# Designing a minibinder against an ERCC4 domain-containing protein from Hungatella

The target was an ERCC4 domain-containing protein from Hungatella, possibly a single domain of it: MVIIEDTKQKVGKHLYKNRQMKKLGVKVIRFKLPVGDYVLADSRIMELVDKGDKKVKANDLLPYITLSIDTKIGLNEINGDVTVQHERFRRELVKAKENGIRLIILCEGEPYVRTMEDVYFWENEHYNGSPYSTTGPKLYKSLCTIQEQYGAEFMFCSRKDTGRIIVELLGGEPVDGGGD

The starting design was a 94-residue minibinder: MDLPDIFFLMIREAVRELLGDKDERRRMMFEIGRELREYYRYFRENGLNSPEDREEFKIEVADVVYRVISRRDKEKGRKVAKVFERVYEKYVER

Predicted structure:
């Protein structure tokens, strides 16, 4: 099993999940991805990747990607995506939808949050009472809207489980969102 | 912001008044939310359409907050009723 990690991911911040995947016997290679952070590299994708990044652009992979995993560290990162980085995040959501790519946003390492319903009770310590700052309910509703509008799926896990869950999702096995 | 969302803010304010530690507050919000999950599902789908439903939800929320906090600190649990009534007046009975 070969998994591609997007080259835009900083290597140092993601070594722990790469080690988790390698312990499961998975080979992880780096190549630019058009959507998300992790995809399964089948023979069609590997044929393109083997040509090299001088000949192959990220978008050339689009016809062959069926599932991509986009990882986020905690709800603060997701909140940033739906507020400050909204246009960039929306473009990724649209790109996945338009190309028939199942996009899973895997939120790792938020204490106690393992389901969408848990997001509602997120204690955002940065909430200041302003109508412009995010509460758990507001974030929950934004994420539900994203799931409805773009078909993206939010999943949640412990950081200890991220690599295993990526492998299981990309291998086609059913996965509970951690905390089992 | 609908009434269940207002109850979230009330719970958050009560938890922050009673507990100083960031990680303990986060844990409490999750534990309270887990116990209230079925109530929130019900009222999210059906609304809080009557004074009776709103009063029932208020009573249940206060009871859950009391029980969850009291499991760790009975003295702080005893303060829940007073804190919750003050916070309720702030958000709902204006």

The site combined helical residues, including E117, D118, Y120, F121, P137, Y140 and K141, with loop residues such as Y112, E123, E125 and Y127. The binder faced this aromatic, largely acidic surface with its first two helices. Throughout, residues numbered above 100 belong to the target and all others to the binder. Every structure and every change in binding described here was computed, and none was measured.

1. We begin with F8M/Y40H, for which the modelled interface deteriorated sharply. F8 in the first helix and Y40 in the second had both rested against the target's Y120 and F121, with F8 also reaching P137. The variant could not be placed reliably on the target. A flexible methionine and a smaller, more polar histidine may have covered this patch poorly, though their effects could not be separated.

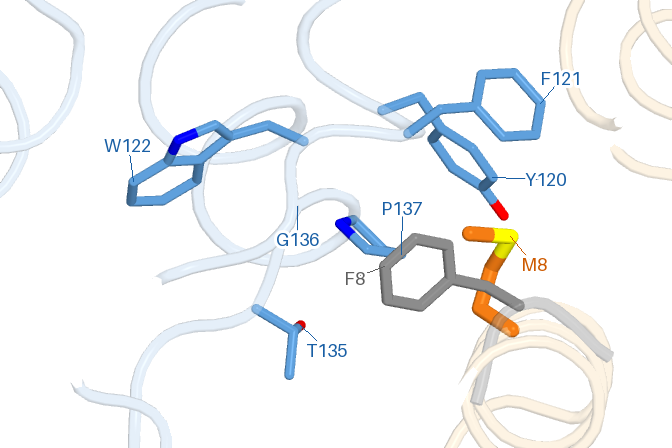
F8M is shown near target Y120, F121 and P137, with the old side chain gray, the new one orange and target residues blue. Here and below, any dashes link polar atoms that lie close in one sampled model; the discussion ignores those that don't recur across predictions.

2. With R12K, predicted affinity decreased. In the first helix, R12 had lain against E123 and Y127, forming a salt bridge to E123 and a hydrogen bond to the N124 backbone. Lysine merely leaned on E123, and nearby L9 lost Y127 too. Positive charge alone was evidently not enough at this position.

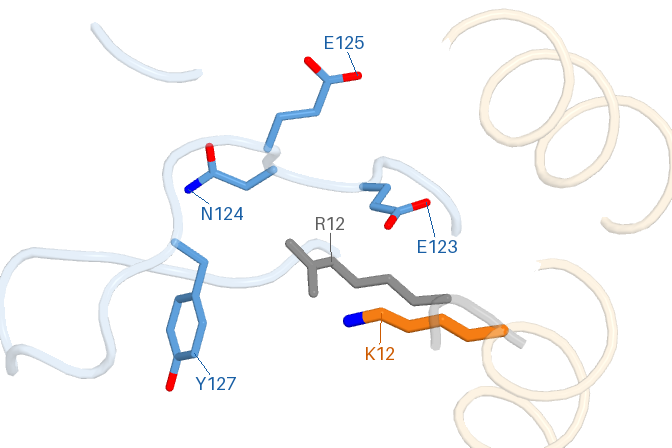
R12K is shown with target E123, N124, E125 and Y127.

3. P4Y made the modelled interface deteriorate. The backbone of P4, near the start of the first helix, had hydrogen-bonded to Y120, whereas tyrosine simply lay against that residue. Its neighbor D5 gained a bond to T135 but lost its bonds to Y120 and its salt bridge to K141. The bulky ring probably shifted this end of the helix.

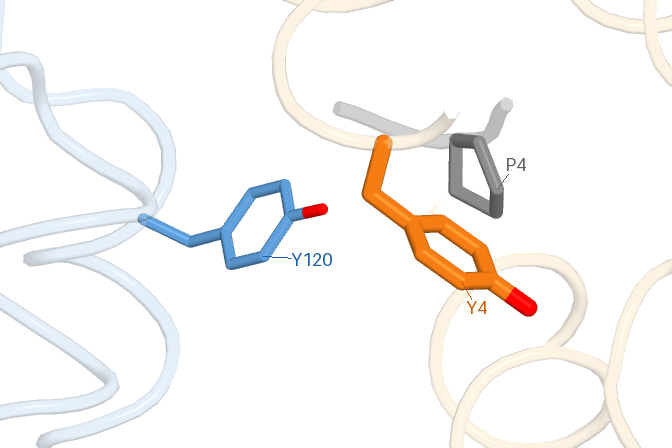
P4Y is shown beside target Y120.

4. D23A/R26L, both in the second helix, brought a large decrease in predicted affinity. D23 had made no lasting contact, while R26 had rested on P111 and Y112. No trustworthy binding arrangement emerged for the variant. Losing a long, positive side chain near an acidic surface was a plausible cause, but D23A could have contributed.

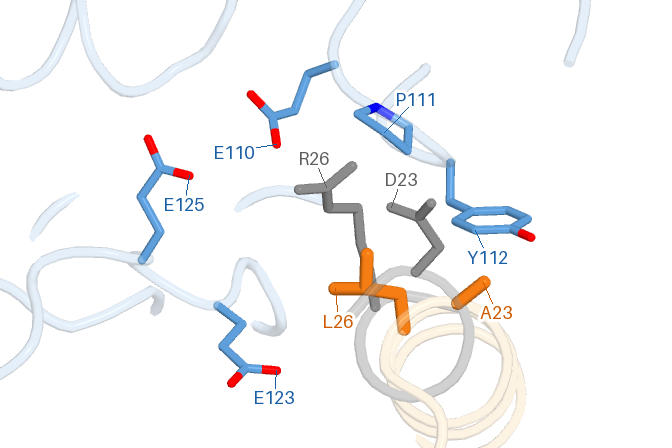
R26L and D23A are shown with target E110, P111, Y112, E123 and E125.

5. Next came F8Y/R16N, and the modelled interface deteriorated. Y8 kept the phenylalanine's contacts and added a hydrogen bond to the W122 backbone. Farther along the first helix, N16 only grazed E123, with which R16 had formed a salt bridge. The L9 contact with Y127 and the R12 bond to N124 also disappeared. These losses suggested that the short, neutral asparagine was the costlier replacement.

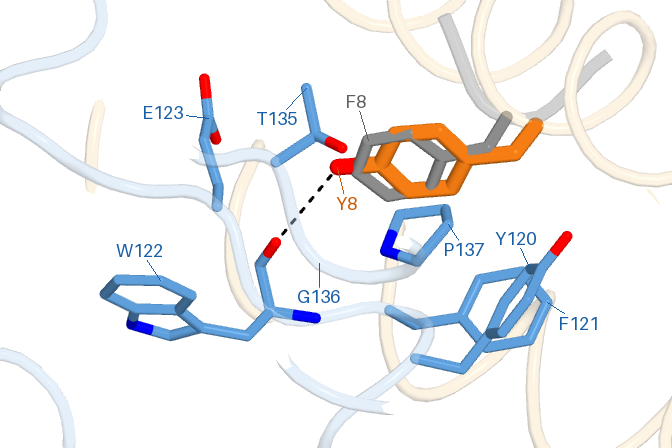
F8Y is shown among target Y120, F121, W122 and P137.

6. Predicted affinity decreased with R26I/R44W. Isoleucine kept Y112 but no longer reached P111. Later in the second helix, tryptophan spread across Y120, Y140 and K141, where R44 had touched only Y140. Meanwhile, P4 and D5 lost their hydrogen bonds to Y120, so the broader contact may have come at the first helix's expense.

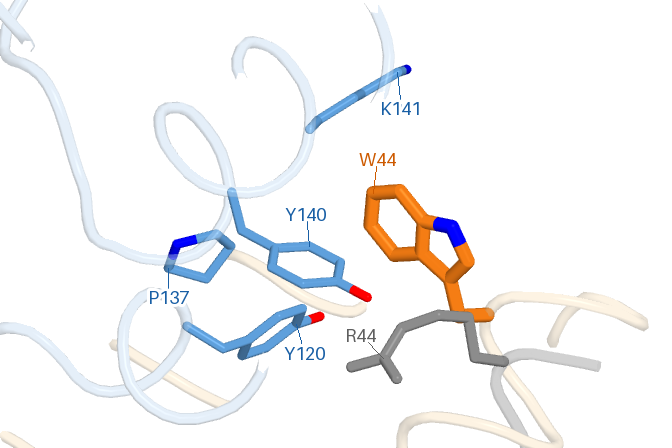
R44W is shown with target Y120, P137, Y140 and K141.

7. For Y40L, the modelled interface deteriorated. Leucine still touched Y120 and F121, as tyrosine had, but D5 traded its bonds with Y120 and K141 for contacts with T135 and K138. A flat tyrosine ring may have seated the binder in a way that a branched side chain could not.

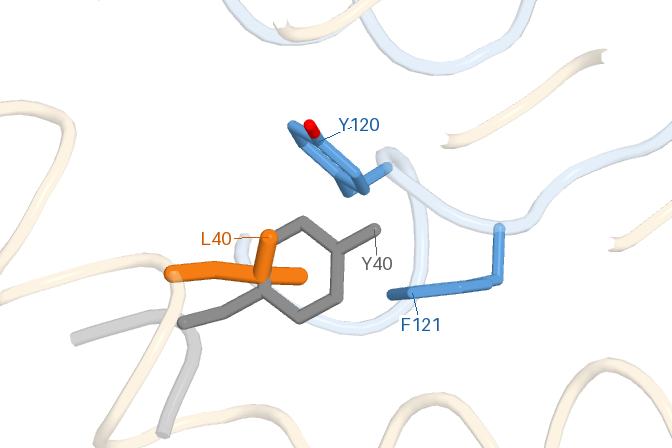
Y40L is shown against target Y120 and F121.

8. R16K/R44S sent predicted affinity down steeply. The arginines had supplied a salt bridge to E123 and a contact with Y140, at opposite ends of the site. Without them the binder found no dependable position, so there were no new contacts to interpret.

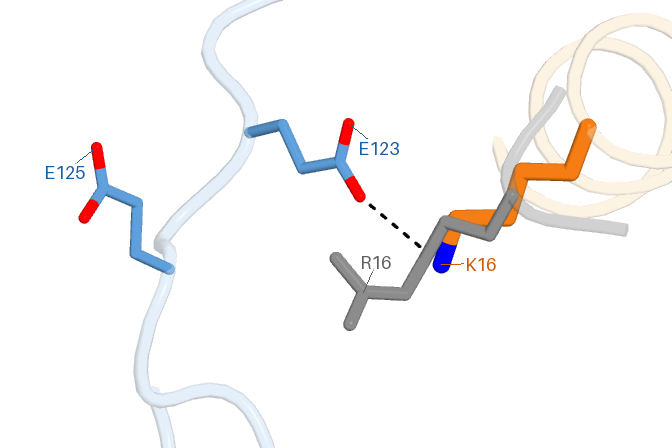
R16K is shown near target E123 and E125.

9. With R16K alone, predicted affinity also decreased, though less severely. Lysine failed to hold E123, L9 lost Y127, and R12 lost its bond to N124, much as with R16N. Arginine's reach and broad, hydrogen-bonding tip seemed to matter here. The comparison also implied that R44S had added to the previous variant's loss.

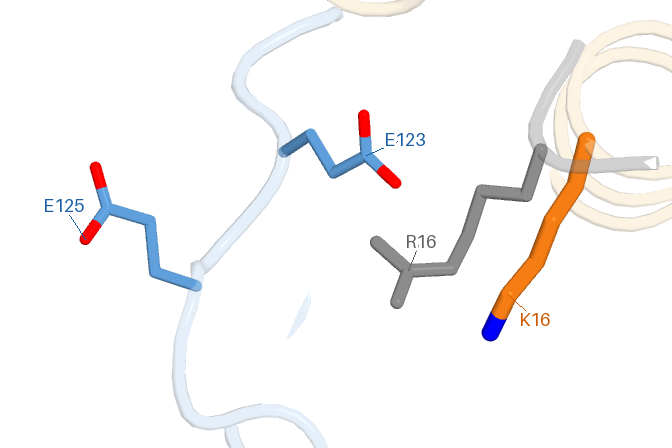
R16K is shown with target E123 and E125.

10. Under R12K/R37Q, the modelled interface deteriorated. K12 again kept only its contact with E123, and L9 again left Y127. In the second helix, neutral Q37 still touched E117 but could not reproduce the salt bridges of R37 to E117 and D118. Since R12K had been unfavorable alone, the cost of R37Q remained unclear.

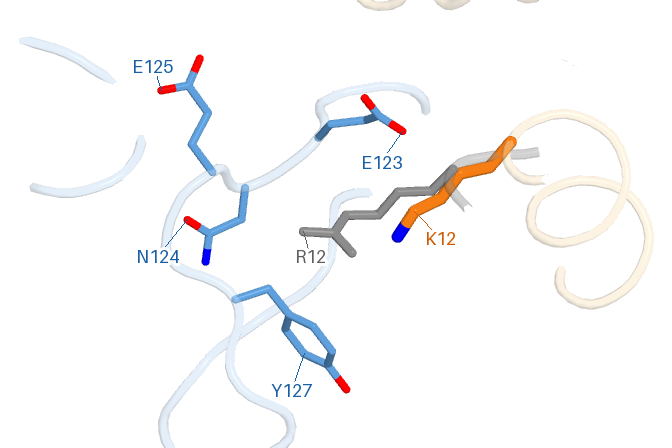
R12K is shown near target E123, N124, E125 and Y127.

11. K22L/R34Y increased predicted affinity and became the best design so far. Early in the second helix, leucine stayed against E125 without the lysine's salt bridge, while position 34 made no lasting contact before or after. Elsewhere, R25 paired with E123, and R44 took over the salt bridge to E117 from R37. This rearrangement may have helped, but the local contacts did not explain the gain, and neither replacement was tested alone.

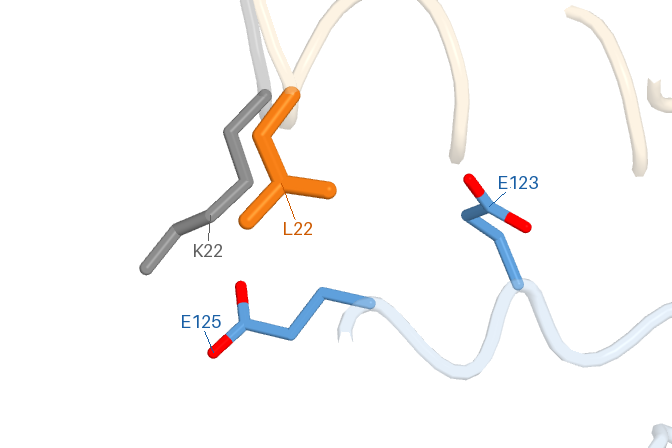
K22L is shown with target E123 and E125.

12. On that new background, R16V/R27H decreased predicted affinity. H27 lay against Y112 just as R27 had. Valine, however, scarcely reached E123, and both the R12 bond to N124 and the R25 salt bridge to E123 were lost. The pattern again pointed to position 16, although H27 could not be cleared.

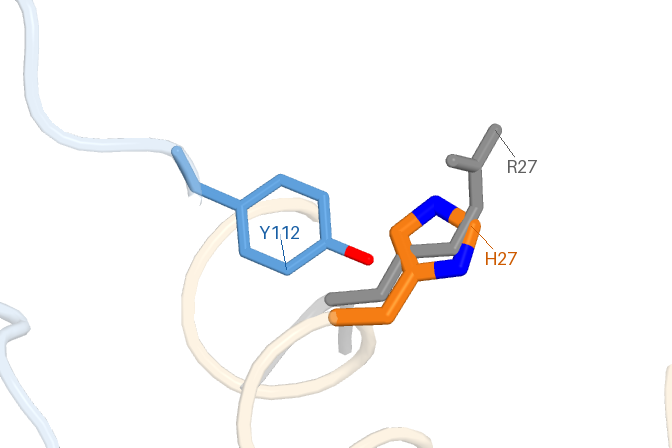
R27H is shown beside target Y112.

13. With F30H, the modelled interface improved, and this variant became the best design so far. In the middle of the second helix, histidine kept the phenylalanine's contacts with Y112, D118 and F121 and let go of V113. New hydrogen bonds joined D23 to Y112, R26 to the E123 backbone, and R44 to Y140. A smaller, more polar ring probably fitted better beside the acidic D118 and allowed the helix to settle.

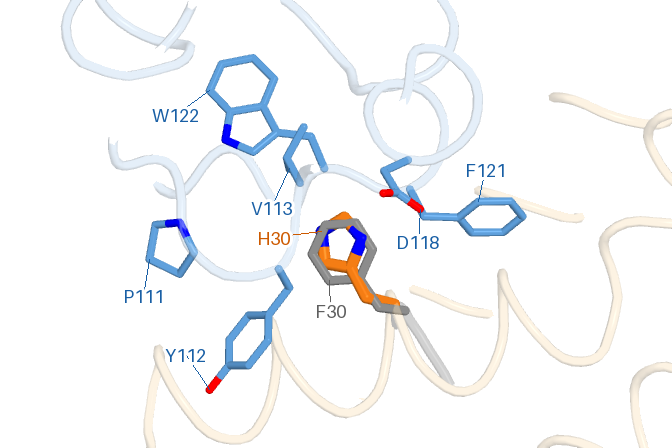
F30H is shown among target Y112, V113, D118 and F121.

14. D2E/R44F led to a decrease in predicted affinity. D2, in the loop before the first helix, had by now formed a salt bridge with K141, which glutamate did not maintain. Phenylalanine touched Y120 but gave up the bonds of R44 to E117 and Y140. H30 gained hydrogen bonds to D118 and the Y112 backbone, apparently too little to compensate.

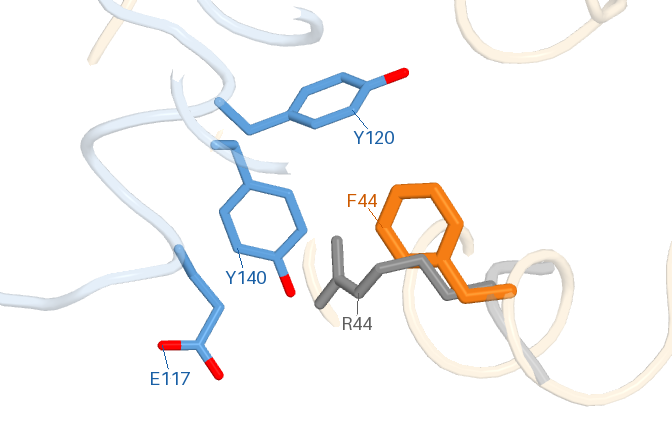
R44F is shown with target E117, Y120 and Y140.

15. The modelled interface deteriorated greatly with F8L/H30Y. Leucine touched the same residues as F8, and tyrosine added V113 and W122 to the contacts of H30. Yet L9 and R12 both lost Y127, and D2 lost K141. A larger ring at 30, the missing ring at 8, or both may have displaced the first helix.

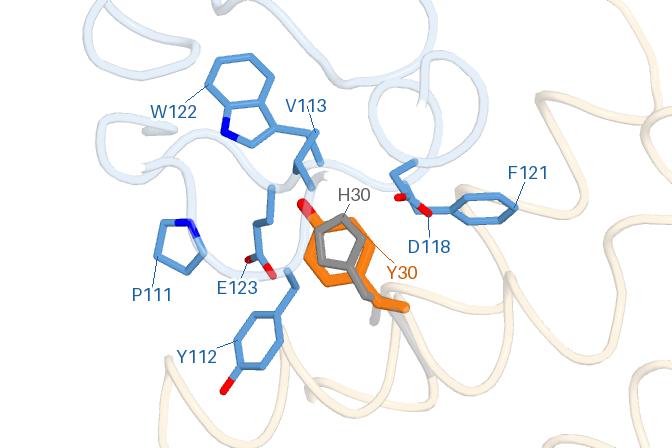
H30Y is shown among target Y112, V113, D118, F121 and W122.

16. P4E/R44Y produced a large decrease in predicted affinity. E4 formed a salt bridge with K141 but lacked the proline's backbone bond to Y120. Y44 lay against Y140 and K141 without the arginine's polar bonds. D5 lost Y120 and P137, and together with F8 and L9 it picked up T135, which suggested that the first helix had slid.

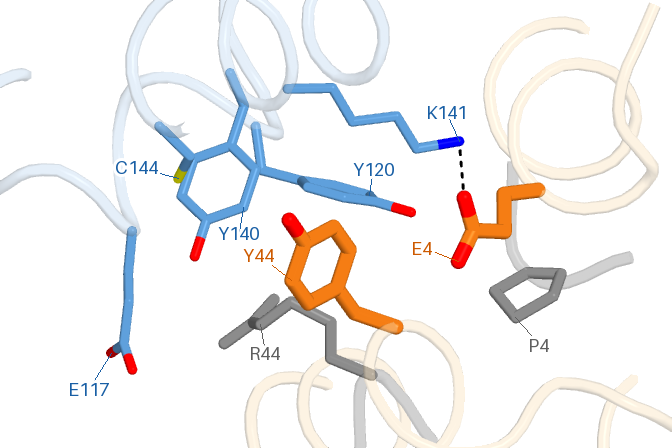
R44Y and P4E are shown with target E117, Y120, Y140 and K141.

17. Predicted affinity increased with D5E/L22Y, which became the best design so far. E5 lost the aspartate's side-chain bond to Y120 but kept the backbone bond, the P137 contact and the K141 salt bridge. Y22 retained E125, extended onto E123 and hydrogen-bonded to its backbone, while R25 and R26 lost their bonds to E123. The tyrosine's hold on the loop was a plausible source of the gain, though it was not isolated.

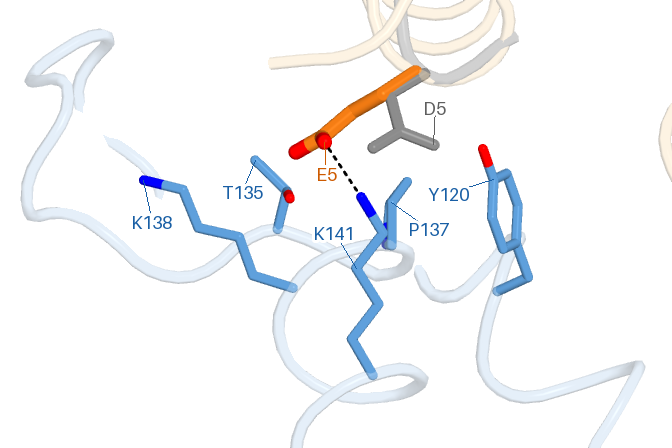
D5E is shown with target Y120, T135, P137, K138 and K141.

18. With F8Y/R12L, the modelled interface improved, and both replacements were kept. Y8 preserved the phenylalanine's contacts, added T135 and hydrogen-bonded to the backbones of W122 and G136. L12 gave up the salt bridge to E123 but, unlike lysine earlier, stayed against both E123 and Y127. R16, absent when F8Y was first tried, now bonded to the N124 and Y127 backbones, and R25 regained E123. Leucine may have supplied the nonpolar contact while R16 handled the polar bonds, although the credit could not be divided between the replacements.

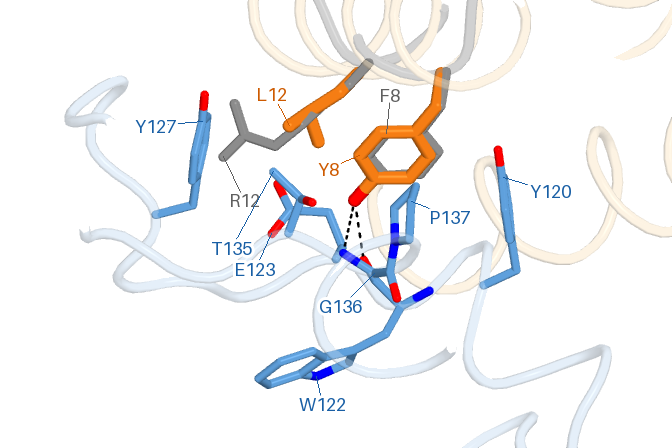
F8Y and R12L are shown with target Y120, W122, E123, Y127, T135, G136 and P137.

That last variant was the best overall. It carried D5E/F8Y/R12L/K22Y/F30H/R34Y, its interface was modelled with confidence, and its predicted affinity was far higher than at the start.

Its sequence was: MDLPEIFYLMILEAVRELLGDYDERRRMMHEIGYELREYYRYFRENGLNSPEDREEFKIEVADVVYRVISRRDKEKGRKVAKVFERVYEKYVER

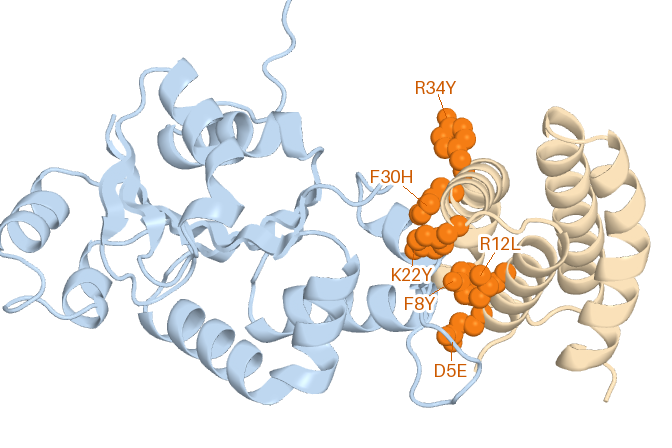
The final complex is shown with the target pale blue, the binder pale orange and the side chains that differ from the start as orange spheres.

So what does this target want from a binder? The predictions favored aromatic rings at binder positions 8 and 40 over the target's Y120 and F121, with a hydroxyl at 8 able to reach the target's backbone. At 30, they favored a compact, polar histidine beside Y112 and F121. Along the loop from E123 to Y127, the preferred combination was leucines at 9 and 12, arginine at 16 and tyrosine at 22. Arginines at 25, 26, 41 and 44 completed the final model, pairing with E123, E110 and E117, although the evidence for each was indirect.

The predictions argued against lysine as a stand-in for arginine at 12 or 16, and against replacing P4 or Y40. Variants with aliphatic side chains at 8 or 26, or aromatic ones at 44, also fared worse, always alongside another replacement. Above all, extra contacts at one position tended not to pay when the first helix lost its hold on Y120 or Y127.